Biochemist: What surface does this 76-residue minibinder cover? The target is a DUF126 domain-containing protein from Alphaproteobacteria, possibly just one domain of it.

Target sequence: MIRARILHGGAAQGEVLALDAPLSFWGAFDPRTGEIIDIHHPQKGVRIAGTILMMRETRGSGTAPGGMAEAIRLGTAPAAIILTKPDINLTIGALVAEVLYGKTCPVLSLDEESYAGLAVEQALAVHADGTITPLPRAVPG

Starting binder: MDEEERKEEEERLKKKLIEALKRIVKILKDYNRGEPEEVANFISEFFEHVLRRGGIEFDEEFMKELYEAMMEALSE

Backbone model:
């Protein structure tokens, strides 16, 4: 059983989107569409909304909590975020969104072994106690 | 929405913002960013963000409450 460190709590589930490069929520992502818009990101054009977003870290120290909170407010944020390197800006962004808008986006961190094992899954459930379990593939909408 | 309902929602939001501020200060301290000037700058940016997104105005008395909550959290 894999138990994550809870940076911001909650429950969520969705299909895994494992990023090949860090994503900055300040300028690399469009909160109105939920798309990665940074022309230098290998997954430009991919929608992150509703996914279990996996990335080991964010890009630099420039990620502002506001970008994260805005995406959550608009419904274009991931369903949850799983990292290996804890990030204060994503954590605070999720906190602010829950306080102000009543919307939850768990932010968690895992050791590298656990991260790598889950990143190959098709879908995950994040539980409120910080456990993460594989799910069967979601039916395509 | 009548004036009494707006006042009740404003007070509920104010209480939520005080709680969020205390939790933010604790998070900042856990990341070794608990210097008073750094915390004040972060909190100022947070409130600018909240006001811009929500169109919310807070009176001087509430801003004093926020400042006091910040200072209390820093002293812990």
């Amino acid at each position: 059983m894999i138990r994550a460190r809870i940076l911001h709590g909650g429950a969520a589930q969705g299909e895994v989107l494992a990023l090949d490069a860090p994503l900055s929520f300040w300028g690399a992502f469009d909160p109105r569409t939920g798309e990665i818009i940074d022309i230098h990101h290998p997954q430009k054009g991919v929608r992150i909304a509703g996914t279990i977003l996996m990335m080991r870290e964010t890009r630099g120290s420039g990620t502002a909590p506001g970008g994260m909170a805005e995406a959550i407010r608009l419904g274009t944020a991931p369903a949850a975020i799983i990292l290996t390197k804890p990030d204060i800006n994503l954590t605070i962004g999720a906190l602010v969104a829950e306080v102000l808008y009543g919307k939850t986006c768990p932010v968690l961190s895992l050791d590298e072994e656990s991260y790598a094992g889950l990143a190959v899954e098709q879908a995950l459930a994040v539980h409120a106690d910080g456990t993460i379990t594989p799910l069967p593939r979601a039916v395509p909408g | 929405m009548d004036e009494e309902e707006r006042k009740e929602e404003e007070e509920r939001l104010k209480k939520k913002l005080i709680e969020a501020l205390k939790r933010i200060v604790k998070i900042l301290k856990d990341y070794n960013r608990g210097e008073p000037e750094e915390v004040a700058n972060f909190i100022s940016e947070f409130f600018e963000h909240v006001l811009r997104r929500g169109g919310i105005e807070f009176d001087e008395e509430f801003m004093k409450e926020l400042y006091e909550a910040m200072m209390e959290a820093l002293s812990e």

Structural biologist: A largely hydrophobic, helical patch. The binder's first helix lies along target I88, I92, L95, V99 and L100, while its second covers target P65, G66 and V96 and reaches the charged E70. All structures and effects here are computed, not measured.

Biochemist: The first round mutates the binder with H49→N. Is it predicted to hold on as well as before?

Structural biologist: Yes, about as well. H49, in helix 2, rests against target G66. The smaller asparagine finds no steady partner, and binder R53 loses its salt bridge to target E70. Neither contact seems essential, and the starting design remains the running best.

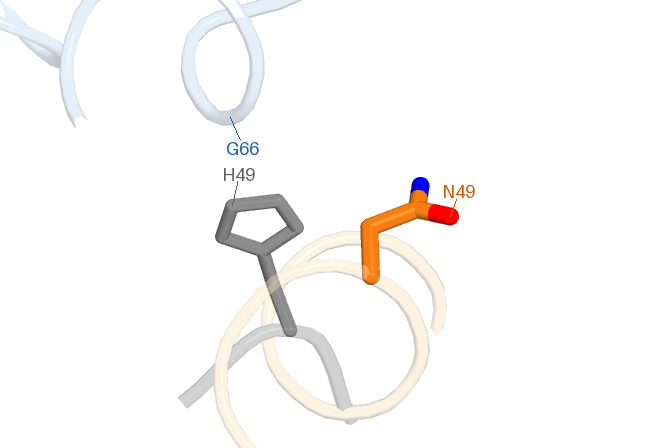
H49→N near target G66, with the old side chain gray, the new one orange and target residues blue, as in all the close-ups. These views use one predicted model apiece and draw its polar contacts as dashes; only those that persist from model to model count as bonds in the text.

Biochemist: How would you describe the predicted impact of L17→V?

Structural biologist: Positive, and it becomes the running best. Leucine in helix 1 sits against target L100, whereas the shorter valine only grazes V99 and L100. Less bulk may let the helix settle better, though the contacts alone don't explain the gain.

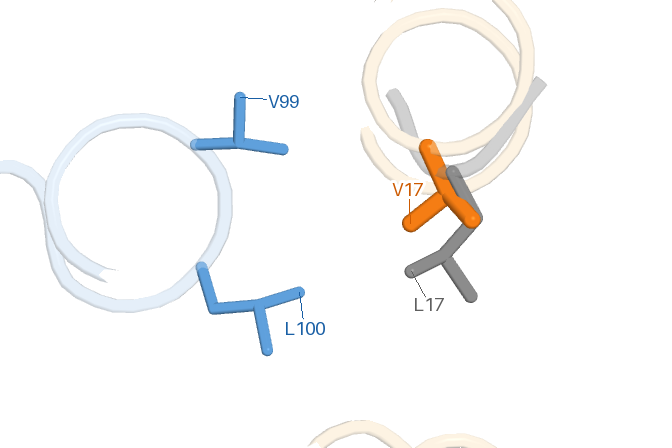
L17→V beside target V99 and L100.

Biochemist: Up, down or flat: modelled binding after Y31→K?

Structural biologist: Sharply down, so it is dropped. Y31, in helix 1, covers target I88, and with lysine the binder has no reliable placement. Trading a ring for a charge may remove support that this version of the binder needs.

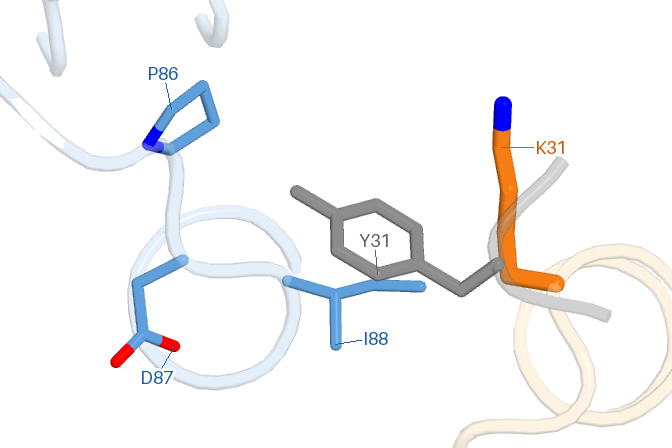
Y31→K with target P86, D87 and I88.

Biochemist: What's the expected binding outcome of A20→P, F42→L, E45→M and L51→I together?

Structural biologist: A large reduction, with no trustworthy pose, so none is kept. Beforehand, A20 touches target V99, F42 meets target P65 and I92, L51 meets target L100, and E45 has no steady partner. Proline tends to disrupt helices, making it a suspect, but the blame can't be assigned.

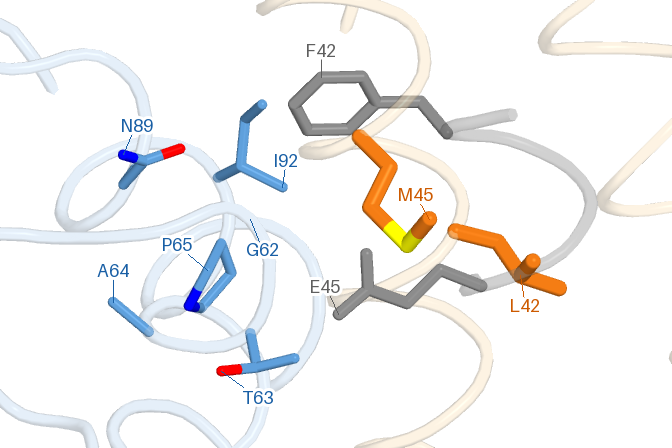
F42→L and E45→M around target G62, P65, N89 and I92.

Biochemist: With K16→F and F42→T, is the binder predicted to hold on as well?

Structural biologist: No, far less well, and both are discarded. K16 in helix 1 only brushes target V99, while F42 in helix 2 spans target P65 and I92. Threonine probably can't fill the ring's space, but either mutation could contribute, and no clear pose emerges.

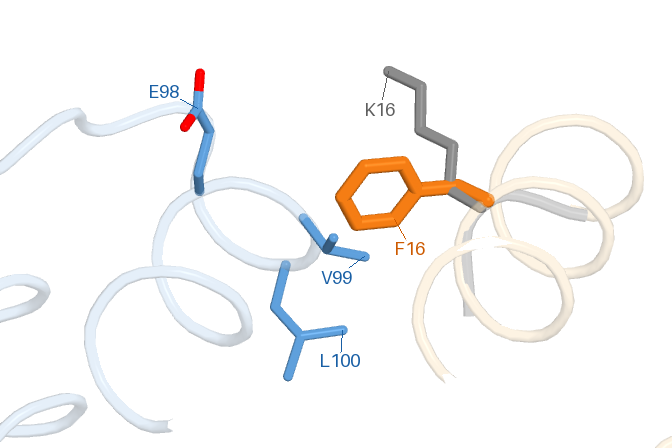
K16→F near target E98, V99 and L100, with the variant laid onto the earlier pose.

Biochemist: What impact do you expect from A20→Y, I27→H, E45→T and V50→A?

Structural biologist: Strongly negative, leaving the running best unchanged. The binder's placement becomes uncertain. The set adds bulk against target V99 at position 20, polarity against target I88 and I92 at 27, and trims a contact with target L100 at 50. E45 has no steady contact to lose. Any of several packing defects could be responsible.

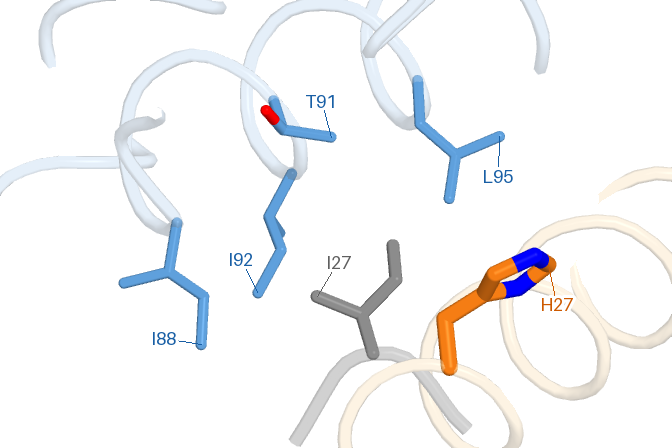
I27→H among target I88, T91, I92 and L95, with the variant laid onto the earlier pose.

Biochemist: Which way does predicted binding go after G54→N?

Structural biologist: Up, and it joins the running best. Glycine in helix 2 hardly reaches target Y101. Asparagine lies against that tyrosine and hydrogen-bonds to it, a plausible fit for a residue offering both a ring and a polar group. Binder K16 also settles onto target V99.

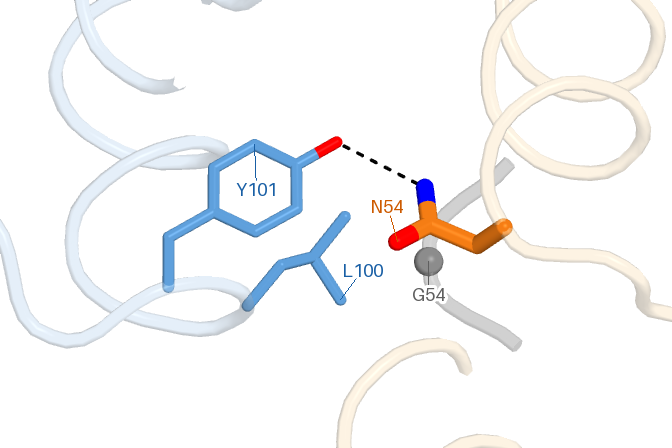
G54→N beside target L100 and Y101.

Biochemist: What's the modelled outcome of E19→I with R53→N?

Structural biologist: An improvement, and both carry forward. Position 19 still contacts target V99, now with a hydrophobic side chain that should suit valine better. N53 replaces the salt bridge to target E70 with a hydrogen bond, and binder L13 gains contact with target L100. The two mutations' contributions can't be separated.

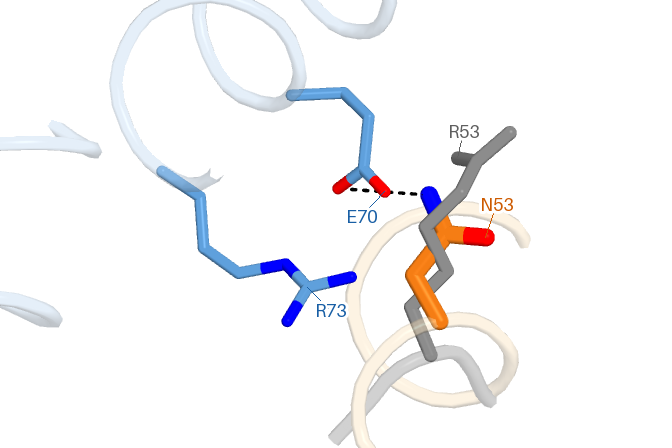
R53→N with target E70 and R73.

Biochemist: Is the I27→L variant expected to hold on as well?

Structural biologist: Yes, about as well, though it isn't adopted. Isoleucine nestles against target I88 and I92, while leucine only skims those and T91. Binder V17 gains contact with target L100, perhaps compensating.

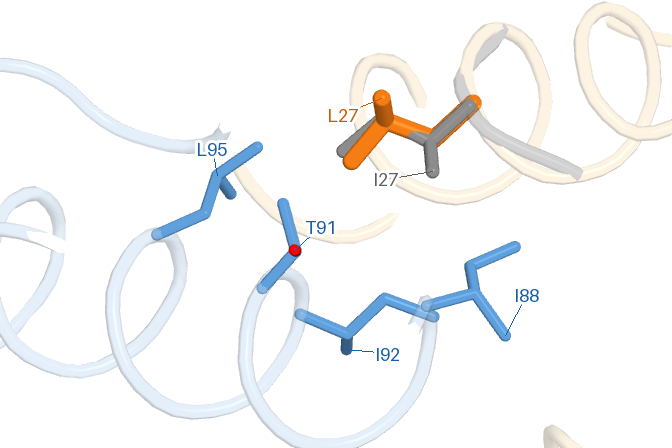
I27→L among target I88, T91, I92 and L95.

Biochemist: How would you describe the predicted impact of Y31→K on the present running best?

Structural biologist: Negligible, and it isn't kept. Lysine gives up the contact with target I88 and sits near target R5, an unfavorable pairing of positive charges. Since the same mutation was so costly earlier, the intervening changes may have made the binder less dependent on this tyrosine.

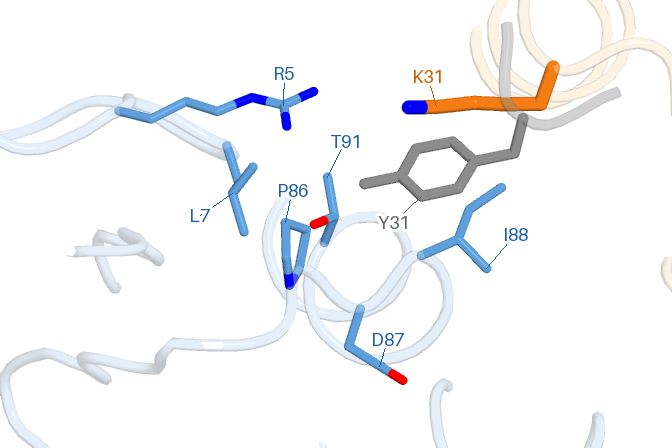
Y31→K near target R5, P86, D87 and I88.

Biochemist: Up, down or flat in the prediction for F42→L alone?

Structural biologist: Down, so phenylalanine stays. Its ring lies against target P65 and I92, whereas leucine makes only glancing contact with target G62, N89 and I92. Binder I27 also loses target I92, although V17 gains target L100. This site appears to need the larger, flatter side chain.

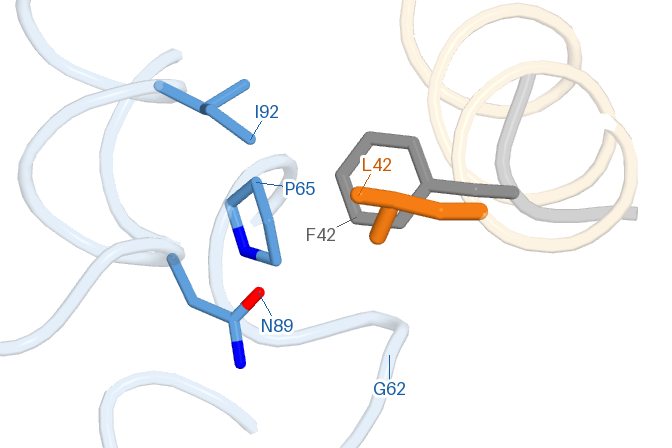
F42→L among target G62, P65, N89 and I92.

Biochemist: What binding outcome is computed for Y31→Q with I43→L?

Structural biologist: No meaningful shift, and neither is retained. Glutamine preserves the contact with target I88, so a ring isn't required to touch it. Position 43 in helix 2 has no steady target contact either way.

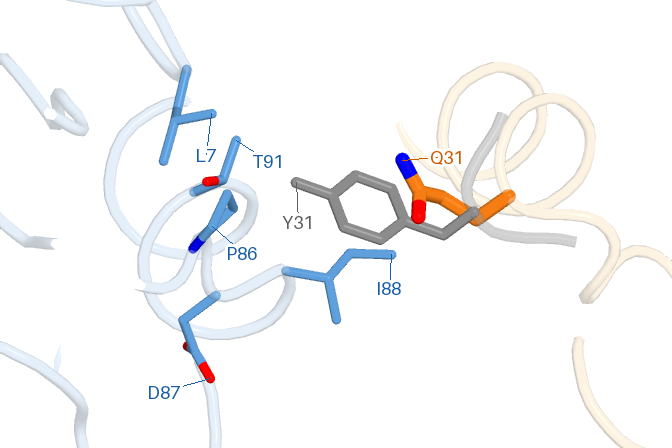
Y31→Q near target P86, D87 and I88.

Biochemist: Does the H49→F variant hold on as well in the prediction?

Structural biologist: Yes, much the same, so histidine remains. In the running best it leans on target W26, while phenylalanine rests on target G66. Together with the asparagine result, that suggests a tolerant position.

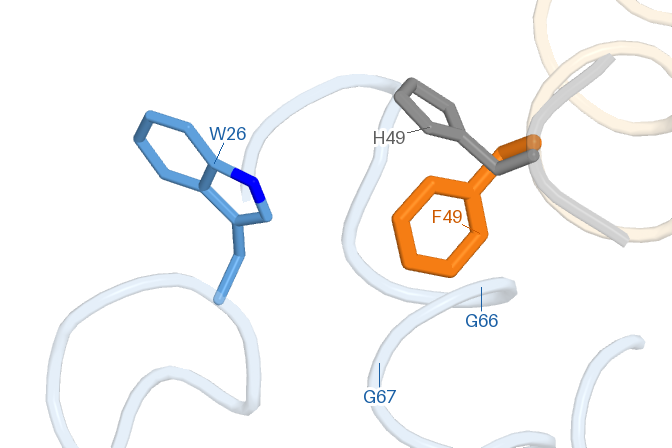
H49→F near target W26, G66 and G67.

Biochemist: And the expected impact of R23→E?

Structural biologist: Negligible, and arginine stays. Both side chains reach from helix 1 to lie on target L95. The contact probably uses their hydrocarbon stems, which would explain why reversing the charge matters so little.

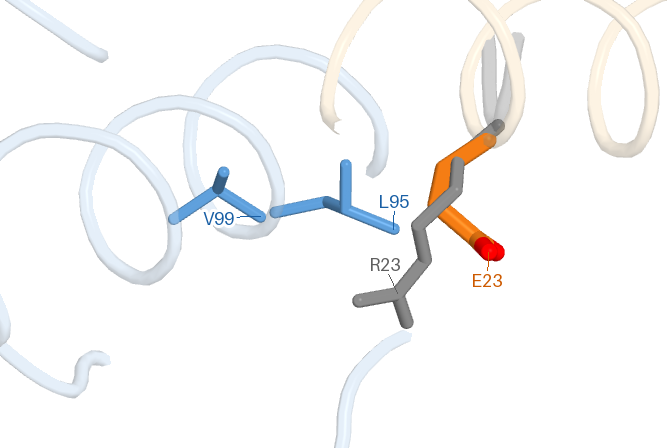
R23→E beside target L95 and V99.

Biochemist: Where does modelled binding go with K16→D and I24→K?

Structural biologist: Far down, with no dependable pose, and both are rejected. K16 lies along target V99 and L100, and I24 against target I92 and V96. Aspartate lacks lysine's long stem, and lysine at 24 would bring charge into a hydrophobic contact. Either could be damaging.

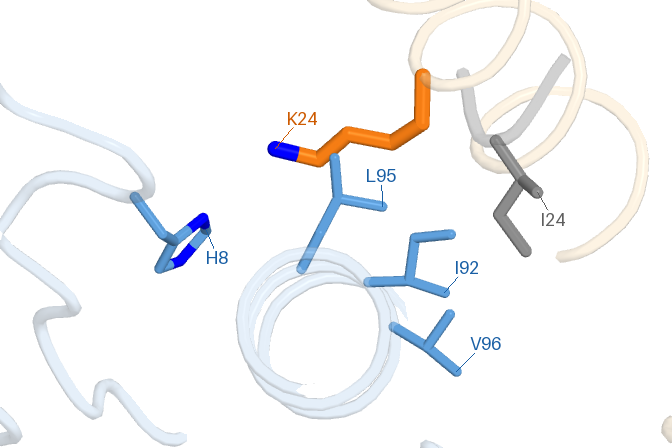
I24→K near target I92, L95 and V96, with the variant laid onto the earlier pose.

Biochemist: What's the predicted outcome of Y31→F?

Structural biologist: A reduction, so it is set aside. Phenylalanine keeps target I88 and adds target P86 and D87, so the contacts don't explain the loss. Given the lysine and glutamine variants, this spot may now prefer a polar tip.

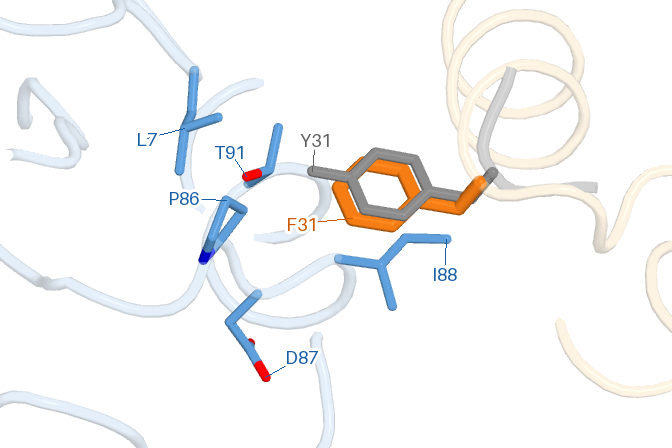
Y31→F near target P86, D87 and I88.

Biochemist: Is the binder expected to hold on as well with K16→I?

Structural biologist: No, far less well, and lysine stays. Isoleucine still touches target V99 and L100, but binder L13 loses target L100 and binder I19 loses target V99. The branched side chain may shift this stretch of helix, so a hydrophobic swap can hurt even beside hydrophobic partners.

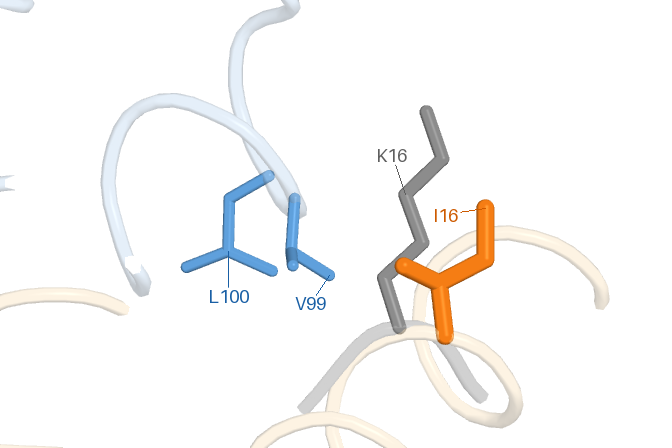
K16→I beside target V99 and L100.

Biochemist: How would you describe the modelled impact of K16→L, R33→I, F46→Y and N54→W?

Structural biologist: Strongly negative, and none survives. L16 keeps only target V99, and binder L13 and I19 again lose their contacts. F46 spans target P65, G66, I92 and V96, but tyrosine retains just V96, perhaps because its hydroxyl fits poorly. W54 still hydrogen-bonds to target Y101, and loop position 33 still just brushes target I88. Positions 16 and 46 are the likelier culprits, without proof.

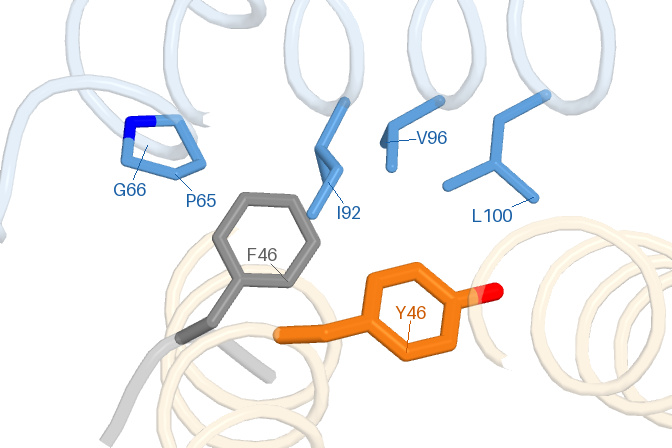
F46→Y among target P65, G66, I92 and V96.

Biochemist: Up, down or flat: predicted binding after E8→A, Y31→K, E37→K and I56→V?

Structural biologist: Up, and all four enter the running best. Positions 8, 37 and 56 have no steady target contacts before or after. K31 again leaves target I88 and sits near the like-charged target R5. Binder V17 gains target L100, while I27 loses target I92. These contacts don't account for the gain, and no single mutation can take credit.

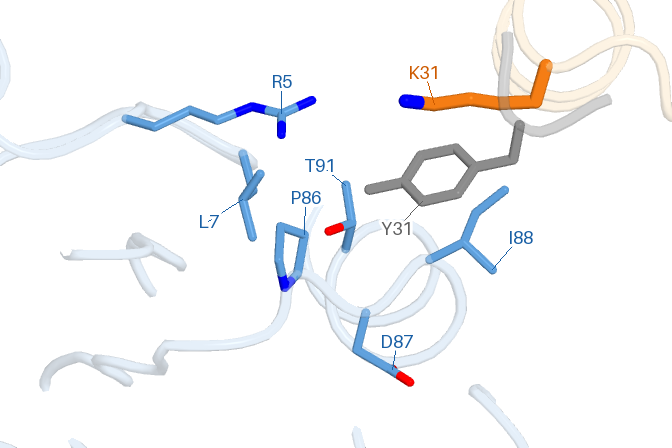
Y31→K near target R5, P86, D87 and I88.

Biochemist: Which design is best overall?

Structural biologist: That one, with a confidently modelled interface and far better predicted binding than the start. It carries E8→A, L17→V, E19→I, Y31→K, E37→K, R53→N, G54→N and I56→V.

Final binder: MDEEERKAEEERLKKKVIIALKRIVKILKDKNRGEPKEVANFISEFFEHVLRNNGVEFDEEFMKELYEAMMEALSE

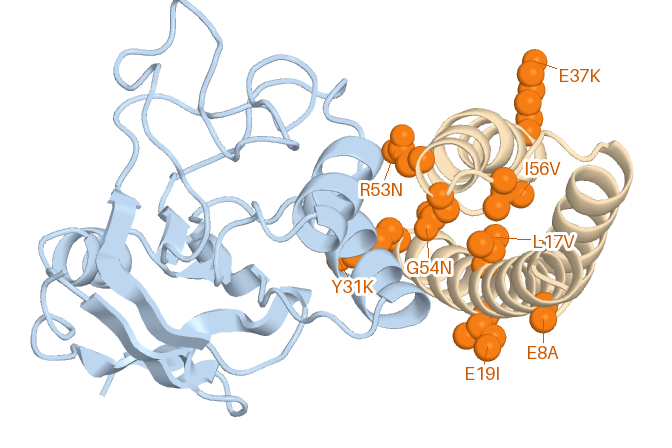
The final complex, with the target pale blue, the binder pale orange and side chains that differ from the start as orange spheres.

Biochemist: So what does this target want from a binder?

Structural biologist: The predictions favor a closely fitted hydrophobic core. Binder F42 and F46 cover target P65 and I92, with I24 against target I92 and V96, and I27 against target I88. Around target V99 and L100, they favor L13, the long stem of K16, compact V17 and A20, and hydrophobic I19. At the polar edge, they favor asparagines at binder 53 and 54, hydrogen-bonding to target E70, R73 and Y101.

Binder positions 23 and 49 look tolerant, while 31 depends on the rest of the design. The predictions argue against shrinking F42, replacing K16 with isoleucine or putting phenylalanine at 31. More tentatively, since these appear only in combinations, avoid charge at 24, proline or bulk at 20, and tyrosine at 46.